A tyrosine in one of the target's loops offers a binder two things at once: an aromatic ring to lie against and a backbone to hydrogen-bond with. Nonpolar side chains and several lysines and arginines share the site. The target is a toxin, or possibly one domain of it, from an unclassified member of the Spirochaetota.

Target sequence: MNFDFNKEKNELIDKERGISFYQVIEIISEKGVLLDINHPNPEKFPNQKMFVIEIDHYTYCIPYVINNETYFLKTIYANRNFLYLLKEDANE

Starting design, an 89-residue minibinder: MEEIEEIIKKLEEMAEELVKQAKALVKIVKKGKVSEEERRKIVRIIEYLMDAADDLVYLISLLRGEPPDSELSIYYAFKKAEILDEADN

Modelled complex:
């Protein structure tokens, strides 16, 4: 997988939240994602998707677009609506 | 219960209003009449409004006894992504 992102945006997110796209890419490469979600309106947004990943026992959303086999990561934000994914699947 | 459904309906309306206000702030930022310092403060407010909308959607899922990964939760996750992208461009 080829990843890309806006480097100025990465510096801002890292400063504000202590999380960077480099860290996200490392997590995706080593652990994978919890979900890879398509946009619910694919006719209007055909290339917009979202990763959900675990960072330090919390869930984060990583919206992205696919351009020519490159995954362009747009931002990183925490989202409690996906915390249920961190409980063991086998028990549910 | 019909009373719980009325509360859910109100929570949905509140989440939609938060999105509406976030979009209004995006328009103000994009007009270019604010300093860069003011723009960053407004973008942070936009983030807070969208976080609040996500929280209201979470509360709706609890009231419905539904998993938090409902279509509504996914819809608002993408809505937040769209609005933040607009605010940055």
């Amino acid at each position: 997988m080829n990843f890309d992102f806006n480097k100025e945006k990465n510096e801002l997110i890292d400063k504000e939240r202590g999380i960077s796209f480099y860290q996200v890419i490392e997590i995706i490469s080593e652990k994978g994602v919890l979900l890879d979600i398509n946009h619910p309106n694919p006719e209007k947004f055909p290339n917009q998707k979202m990763f959900v990943i675990e960072i330090d026992h919390y869930t984060y959303c990583i919206p992205y677009v696919i351009n020519n086999e490159t995954y362009f990561l747009k931002t990183i934000y925490a989202n409690r609506n996906f915390l249920y994914l961190l409980k063991e699947d086998a028990n549910e | 219960m019909e009373e719980i459904e009325e509360i859910i309906k109100k929570l949905e309306e509140m989440a939609e209003e938060l999105v509406k206000q976030a979009k209004a702030l995006v328009k103000i930022v994009k007009k270019g009449k604010v300093s860069e310092e003011e723009r960053r403060k407004i973008v942070r407010i936009i983030e807070y409004l969208m976080d609040a909308a996500d929280d209201l959607v979470y509360l709706i899922s609890l009231l419905r006894g539904e998993p938090p990964d409902s279509e509504l939760s996914i819809y608002y996750a993408f809505k937040k992504a769209e609005i933040l992208d607009e605010a940055d461009n």

The binder meets the target mainly through helices 2 and 3, with its A77 and K80 touching that tyrosine, target Y77. All structures and shifts in binding here come from computation, not measurement.

Trial 1 changes D to A at position 55, in helix 2, and D to N at position 69, in a loop, and predicted affinity stays about level. Binder A55 gives up a salt bridge to target R80, while position 69 has no lasting contact either way. The bridge appears dispensable, and the starting design remains the running best.

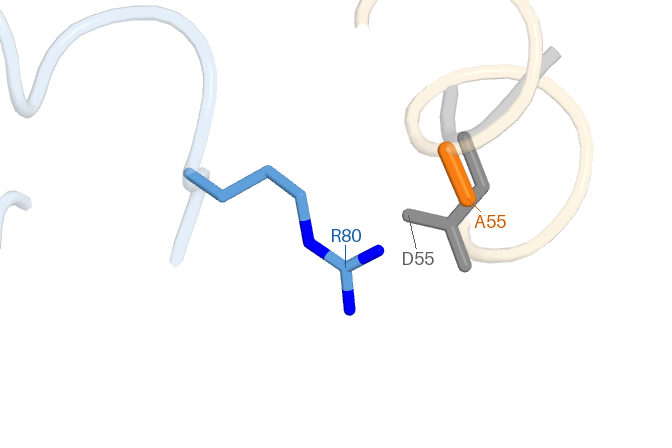
D to A at position 55 beside target R80, with the old side chain gray, the new one orange and the target blue. The close-ups each come from a single predicted structure, whose polar contacts are dashed; some don't hold up in repeat predictions, and the text doesn't count them.

In trial 2, binding after D to Y at position 54 is predicted to be weaker. This helix 2 residue keeps its backbone hydrogen bond to target N81 and adds packing against target N79. Elsewhere, binder E47 loses its salt bridge to target R17, so the bulky ring may shift how the helix sits.

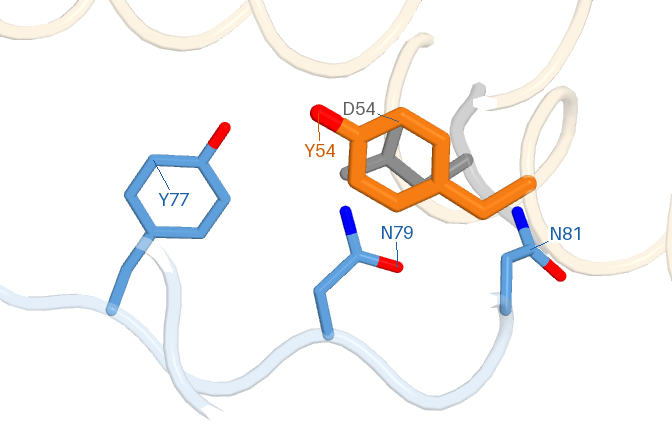
D to Y at position 54, with target Y77, N79 and N81.

Trial 3 changes K to H at position 80, in helix 3, and the variant should bind more tightly than the running best. Both side chains rest against target Y77, but a compact, mostly neutral ring plausibly suits the tyrosine better than a flexible, charged chain. The histidine is carried forward.

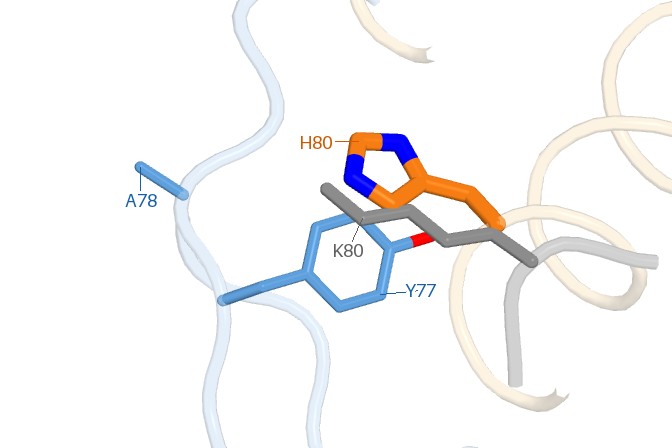
K to H at position 80, with target Y77 and A78.

Following I to L at position 74 and A to G at position 81 in trial 4, the target is expected to be bound better. In helix 3, binder L74 reaches target I37 and F82, where the running best's isoleucine meets only I37. Binder G81 largely gives up alanine's contact with target P63. A better nonpolar fit is plausible, though neither change is tested alone. Both are kept.

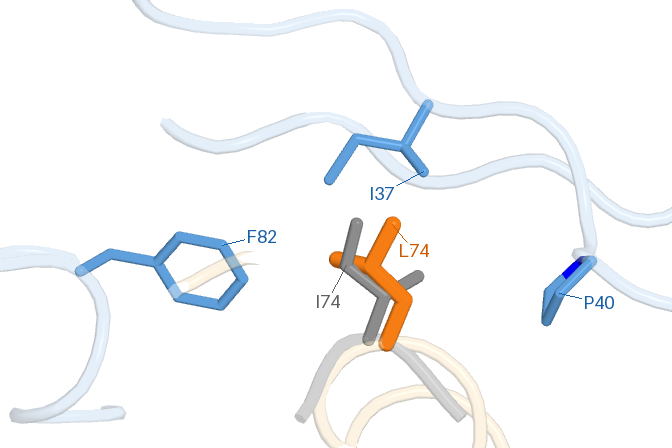
I to L at position 74, with target I37, P40 and F82.

Trial 5 combines R to N at position 40, D to N at 54, P to M at 68 and H to F at 80, for a large loss in predicted affinity. Binder N40 adds a hydrogen bond to target E16, and the other three keep their respective target partners, N81, Y84 and Y77. These contacts do not explain the loss.

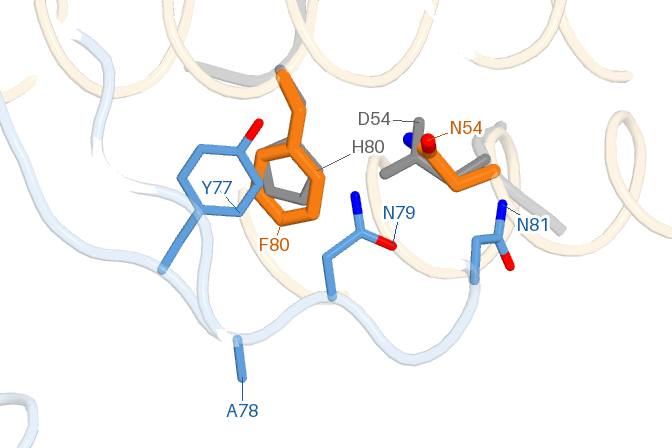
D to N at position 54 and H to F at 80, with target Y77, A78, N79 and N81.

In trial 6, modelled binding after D to E at position 88 is about the same. The longer side chain, at the end of helix 3, keeps the salt bridge to target R17 and newly reaches target I13 and T75. Extra contacts need not improve a design, and the change is set aside.

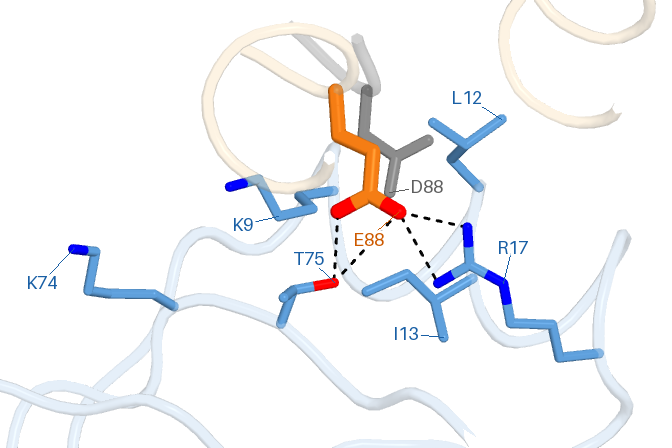
D to E at position 88, with target K9, L12, I13, R17 and T75.

Trial 7 pairs D to A at position 55 with D to E at position 88, and the variant should bind about as well as the running best. Binder E88 repeats its contacts, while A55 trades the salt bridge with target R80 for simple packing. Neither is retained.

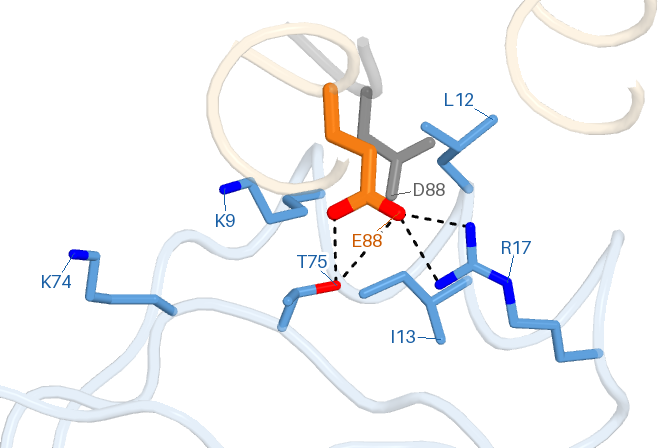
D to E at position 88 among target K9, I13, R17, K74 and T75.

Following K to A at position 41, D to S at 55, Y to S at 58 and H to W at 80 in trial 8, the target is predicted to be bound far worse. Binder position 41 makes no stable contact. The serines replace a salt bridge to target R80 and packing against target N81 with hydrogen bonds, and binder W80 still meets target Y77. Losing the ring at 58 or enlarging the one at 80 could be responsible.

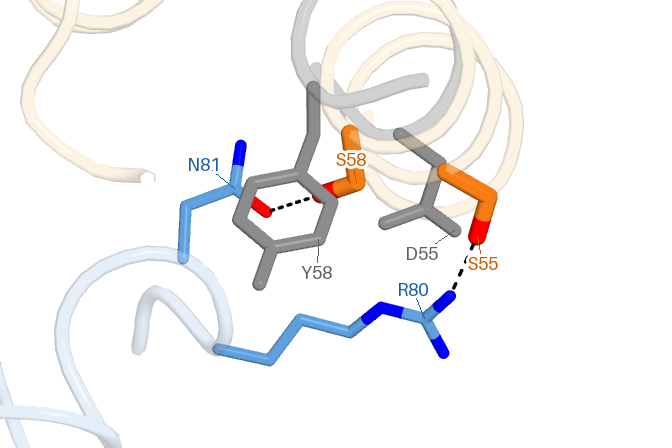
D to S at position 55 and Y to S at 58, with target R80 and N81.

Trial 9 changes E to D at position 47, Y to T at 75, D to S at 85 and D to E at 88, and predicted affinity rises. Binder D47 loses the salt bridge to target R17, and binder T75 loses most of the packing against target H39 and P40. Binder S85 exchanges a salt bridge with target K9 for a hydrogen bond and adds another to the backbone of target K74, while binder E88 again reaches target I13 and T75.

A small hydroxyl may fit close to the target's backbone better than a carboxylate does. Since E88 alone makes little difference, the other changes probably contribute, but none is isolated. All four enter the running best.

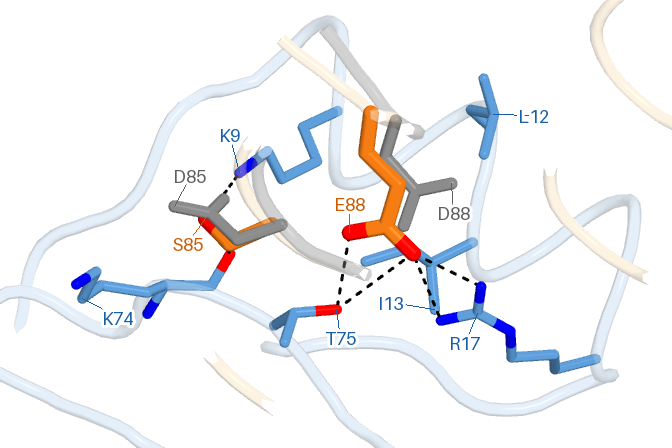
D to S at position 85 and D to E at 88, with target K9, I13, R17, K74 and T75.

In trial 10, computed binding after L to N at position 84 is far weaker. The leucine, in helix 3, lies against target Y77, and with asparagine the binder can no longer be placed reliably. A polar amide is probably a poor substitute for a nonpolar cover on that ring.

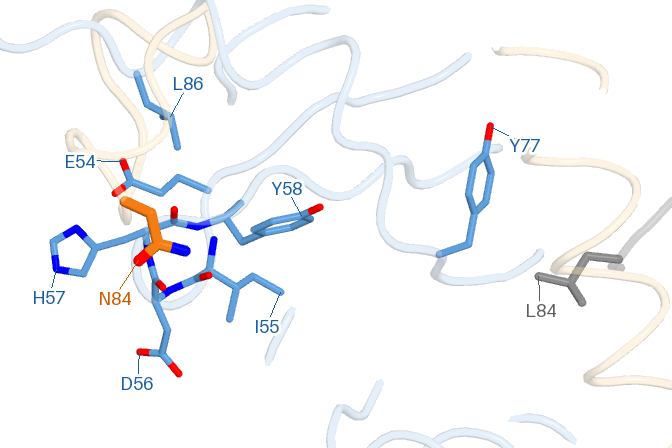
L to N at position 84, overlaid on the earlier pose, with target residues including Y58, Y77 and L86.

Trial 11 joins D to A at position 55 with L to N at position 84, and the variant should bind far less tightly than the running best. There is no trustworthy pose to inspect, but the change at 84 is enough to account for the result.

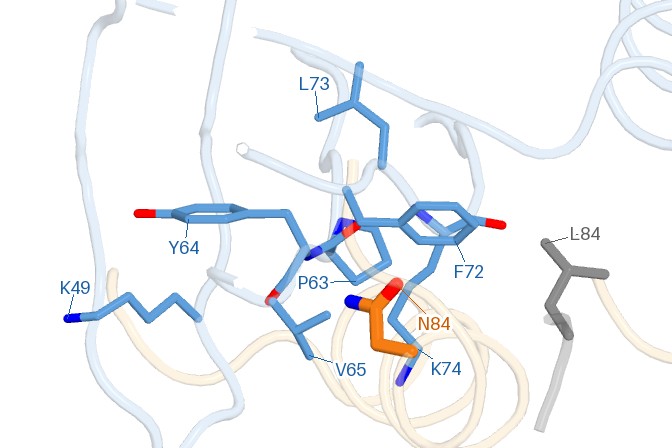
L to N at position 84, overlaid on the earlier pose, with target residues including K49, P63 and K74.

Following E to N at position 3 and L to N at position 84 in trial 12, the target is expected to be bound far worse. The placement is again uncertain. Binder E3, in helix 1, has no regular target partner to lose, which points once more to the leucine.

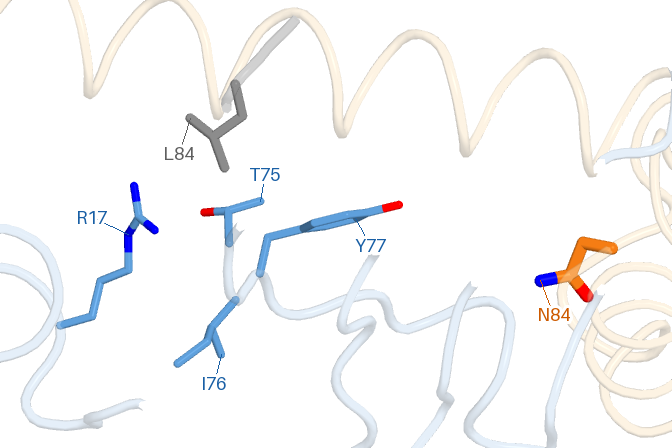
L to N at position 84, overlaid on the earlier pose, with target R17, T75, I76 and Y77.

Trial 13 changes D to N at position 69, leaving predicted affinity about level. Either loop residue only grazes target Y84, so the charge seems to matter little. The running best is still that of trial 9.

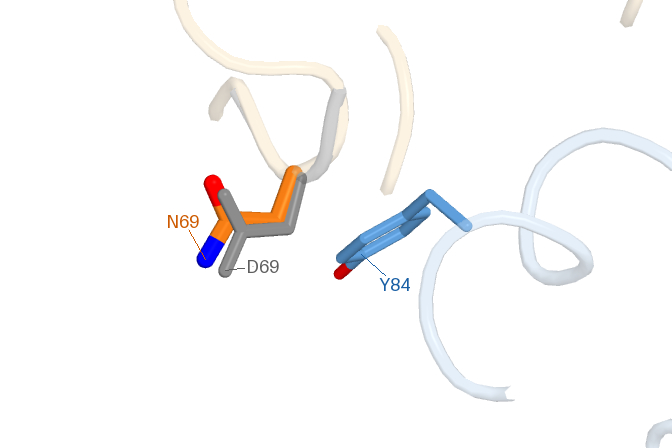
D to N at position 69, with target Y84.

In trial 14, binding after V to N at position 43, A to S at 77, E to Q at 82 and E to A at 88 is predicted to be far weaker. Binder position 43 has little contact to lose, and S77 trades packing against target F82 for a hydrogen bond to target N79. Binder Q82 and A88 forfeit salt bridges to target K74 and R17, and binder S85 also lets go of that lysine. The damage may lie in this polar network as a whole.

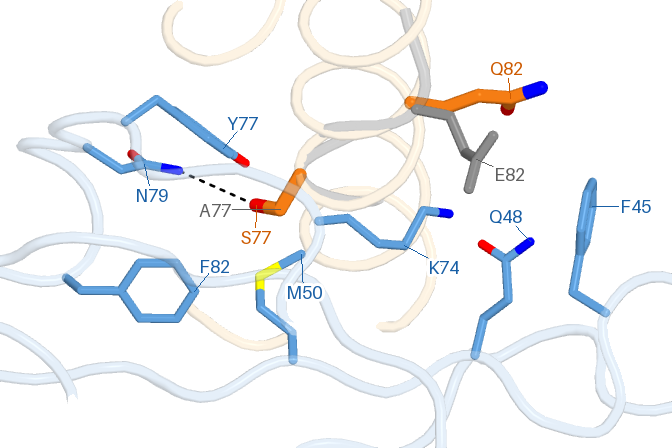
A to S at position 77 and E to Q at 82, with target M50, K74, Y77, N79 and F82.

Trial 15 changes E to V at position 71, T to D at 75, F to W at 78 and N to Y at 89, and the variant should bind far less tightly. The first two positions merely brush target P40 beforehand. Binder W78 loses phenylalanine's contacts with target I37 and N38, and Y89 loses a hydrogen bond to target K9. Tryptophan may be too large here, since binder L74 and A77 also lose packing, but it is not tested alone.

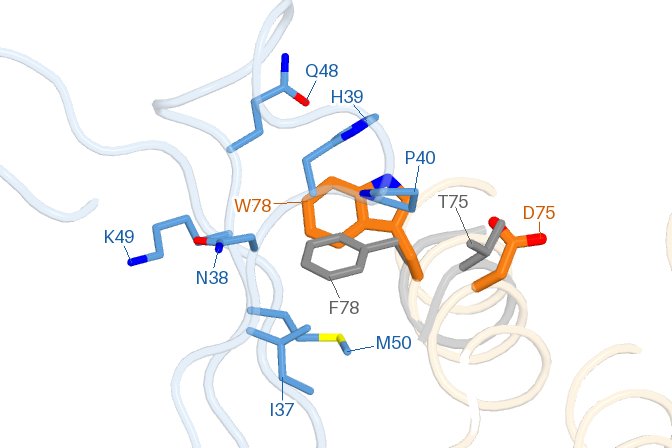
F to W at position 78 and T to D at 75, with target I37, N38, H39, P40 and M50.

Following D to V at position 47 and D to H at position 51 in trial 16, the target is expected to be bound worse. Both helix 2 positions hardly reach the target before or after, so the contacts leave this unexplained.

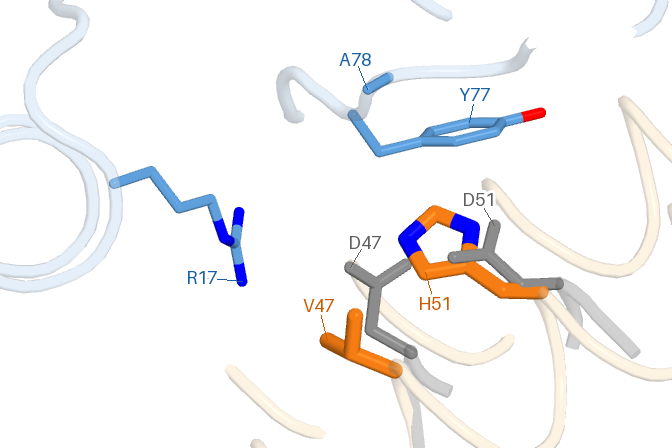
D to V at position 47 and D to H at 51, with target R17, Y77 and A78.

Trial 17 changes D to A at position 55 and E to L at position 66, with predicted affinity about unchanged. Binder loop position 66 has no settled contact either way. As binder A55 loses the salt bridge to target R80, binder D51 forms one, perhaps compensating. Neither change is kept.

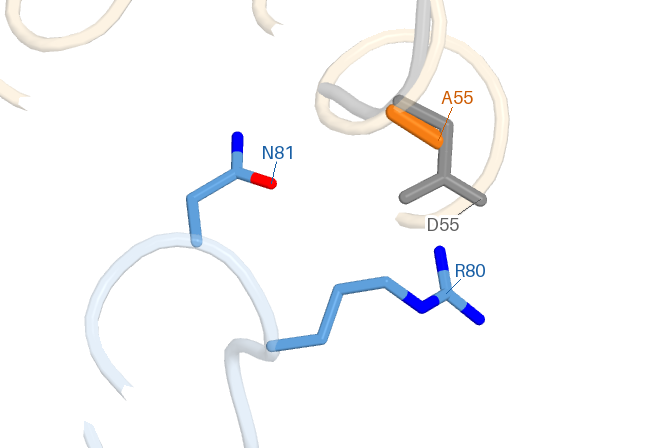
D to A at position 55, with target R80 and N81.

The overall best is the design from trial 9, predicted to bind far better than the start. Its new residues are D47, L74, T75, H80, G81, S85 and E88.

Final sequence: MEEIEEIIKKLEEMAEELVKQAKALVKIVKKGKVSEEERRKIVRIIDYLMDAADDLVYLISLLRGEPPDSELSLTYAFKHGEILSEAEN

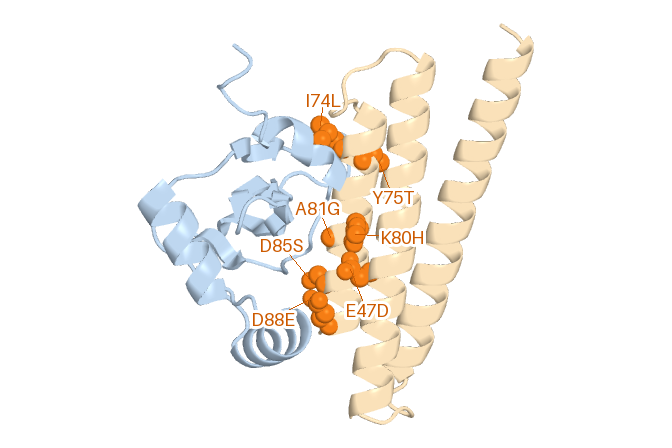
The final complex, with the target pale blue, the binder pale orange and the side chains that differ from the start as orange spheres.

The predictions favor a binder whose helix 3 covers target Y77 with a nonpolar leucine at 84 and a compact histidine at 80. Binder L74, A77 and F78 supply nonpolar packing across target I37, M50 and F82. Toward the helix end, the favored pattern is acids at binder 82 and 88, facing target K74 and R17, with a small hydrogen-bonding residue at 85. On helix 2, binder D54 and Y58 hold target N81, while the acid at 55 appears optional.

The predictions argue most clearly against asparagine at binder position 84, and also against tyrosine at 54. With less certainty, because the changes come in groups, they disfavor larger rings at 78 and 80, serine at 58 or 77, and removing the acids at 82 and 88 or at 47 and 51.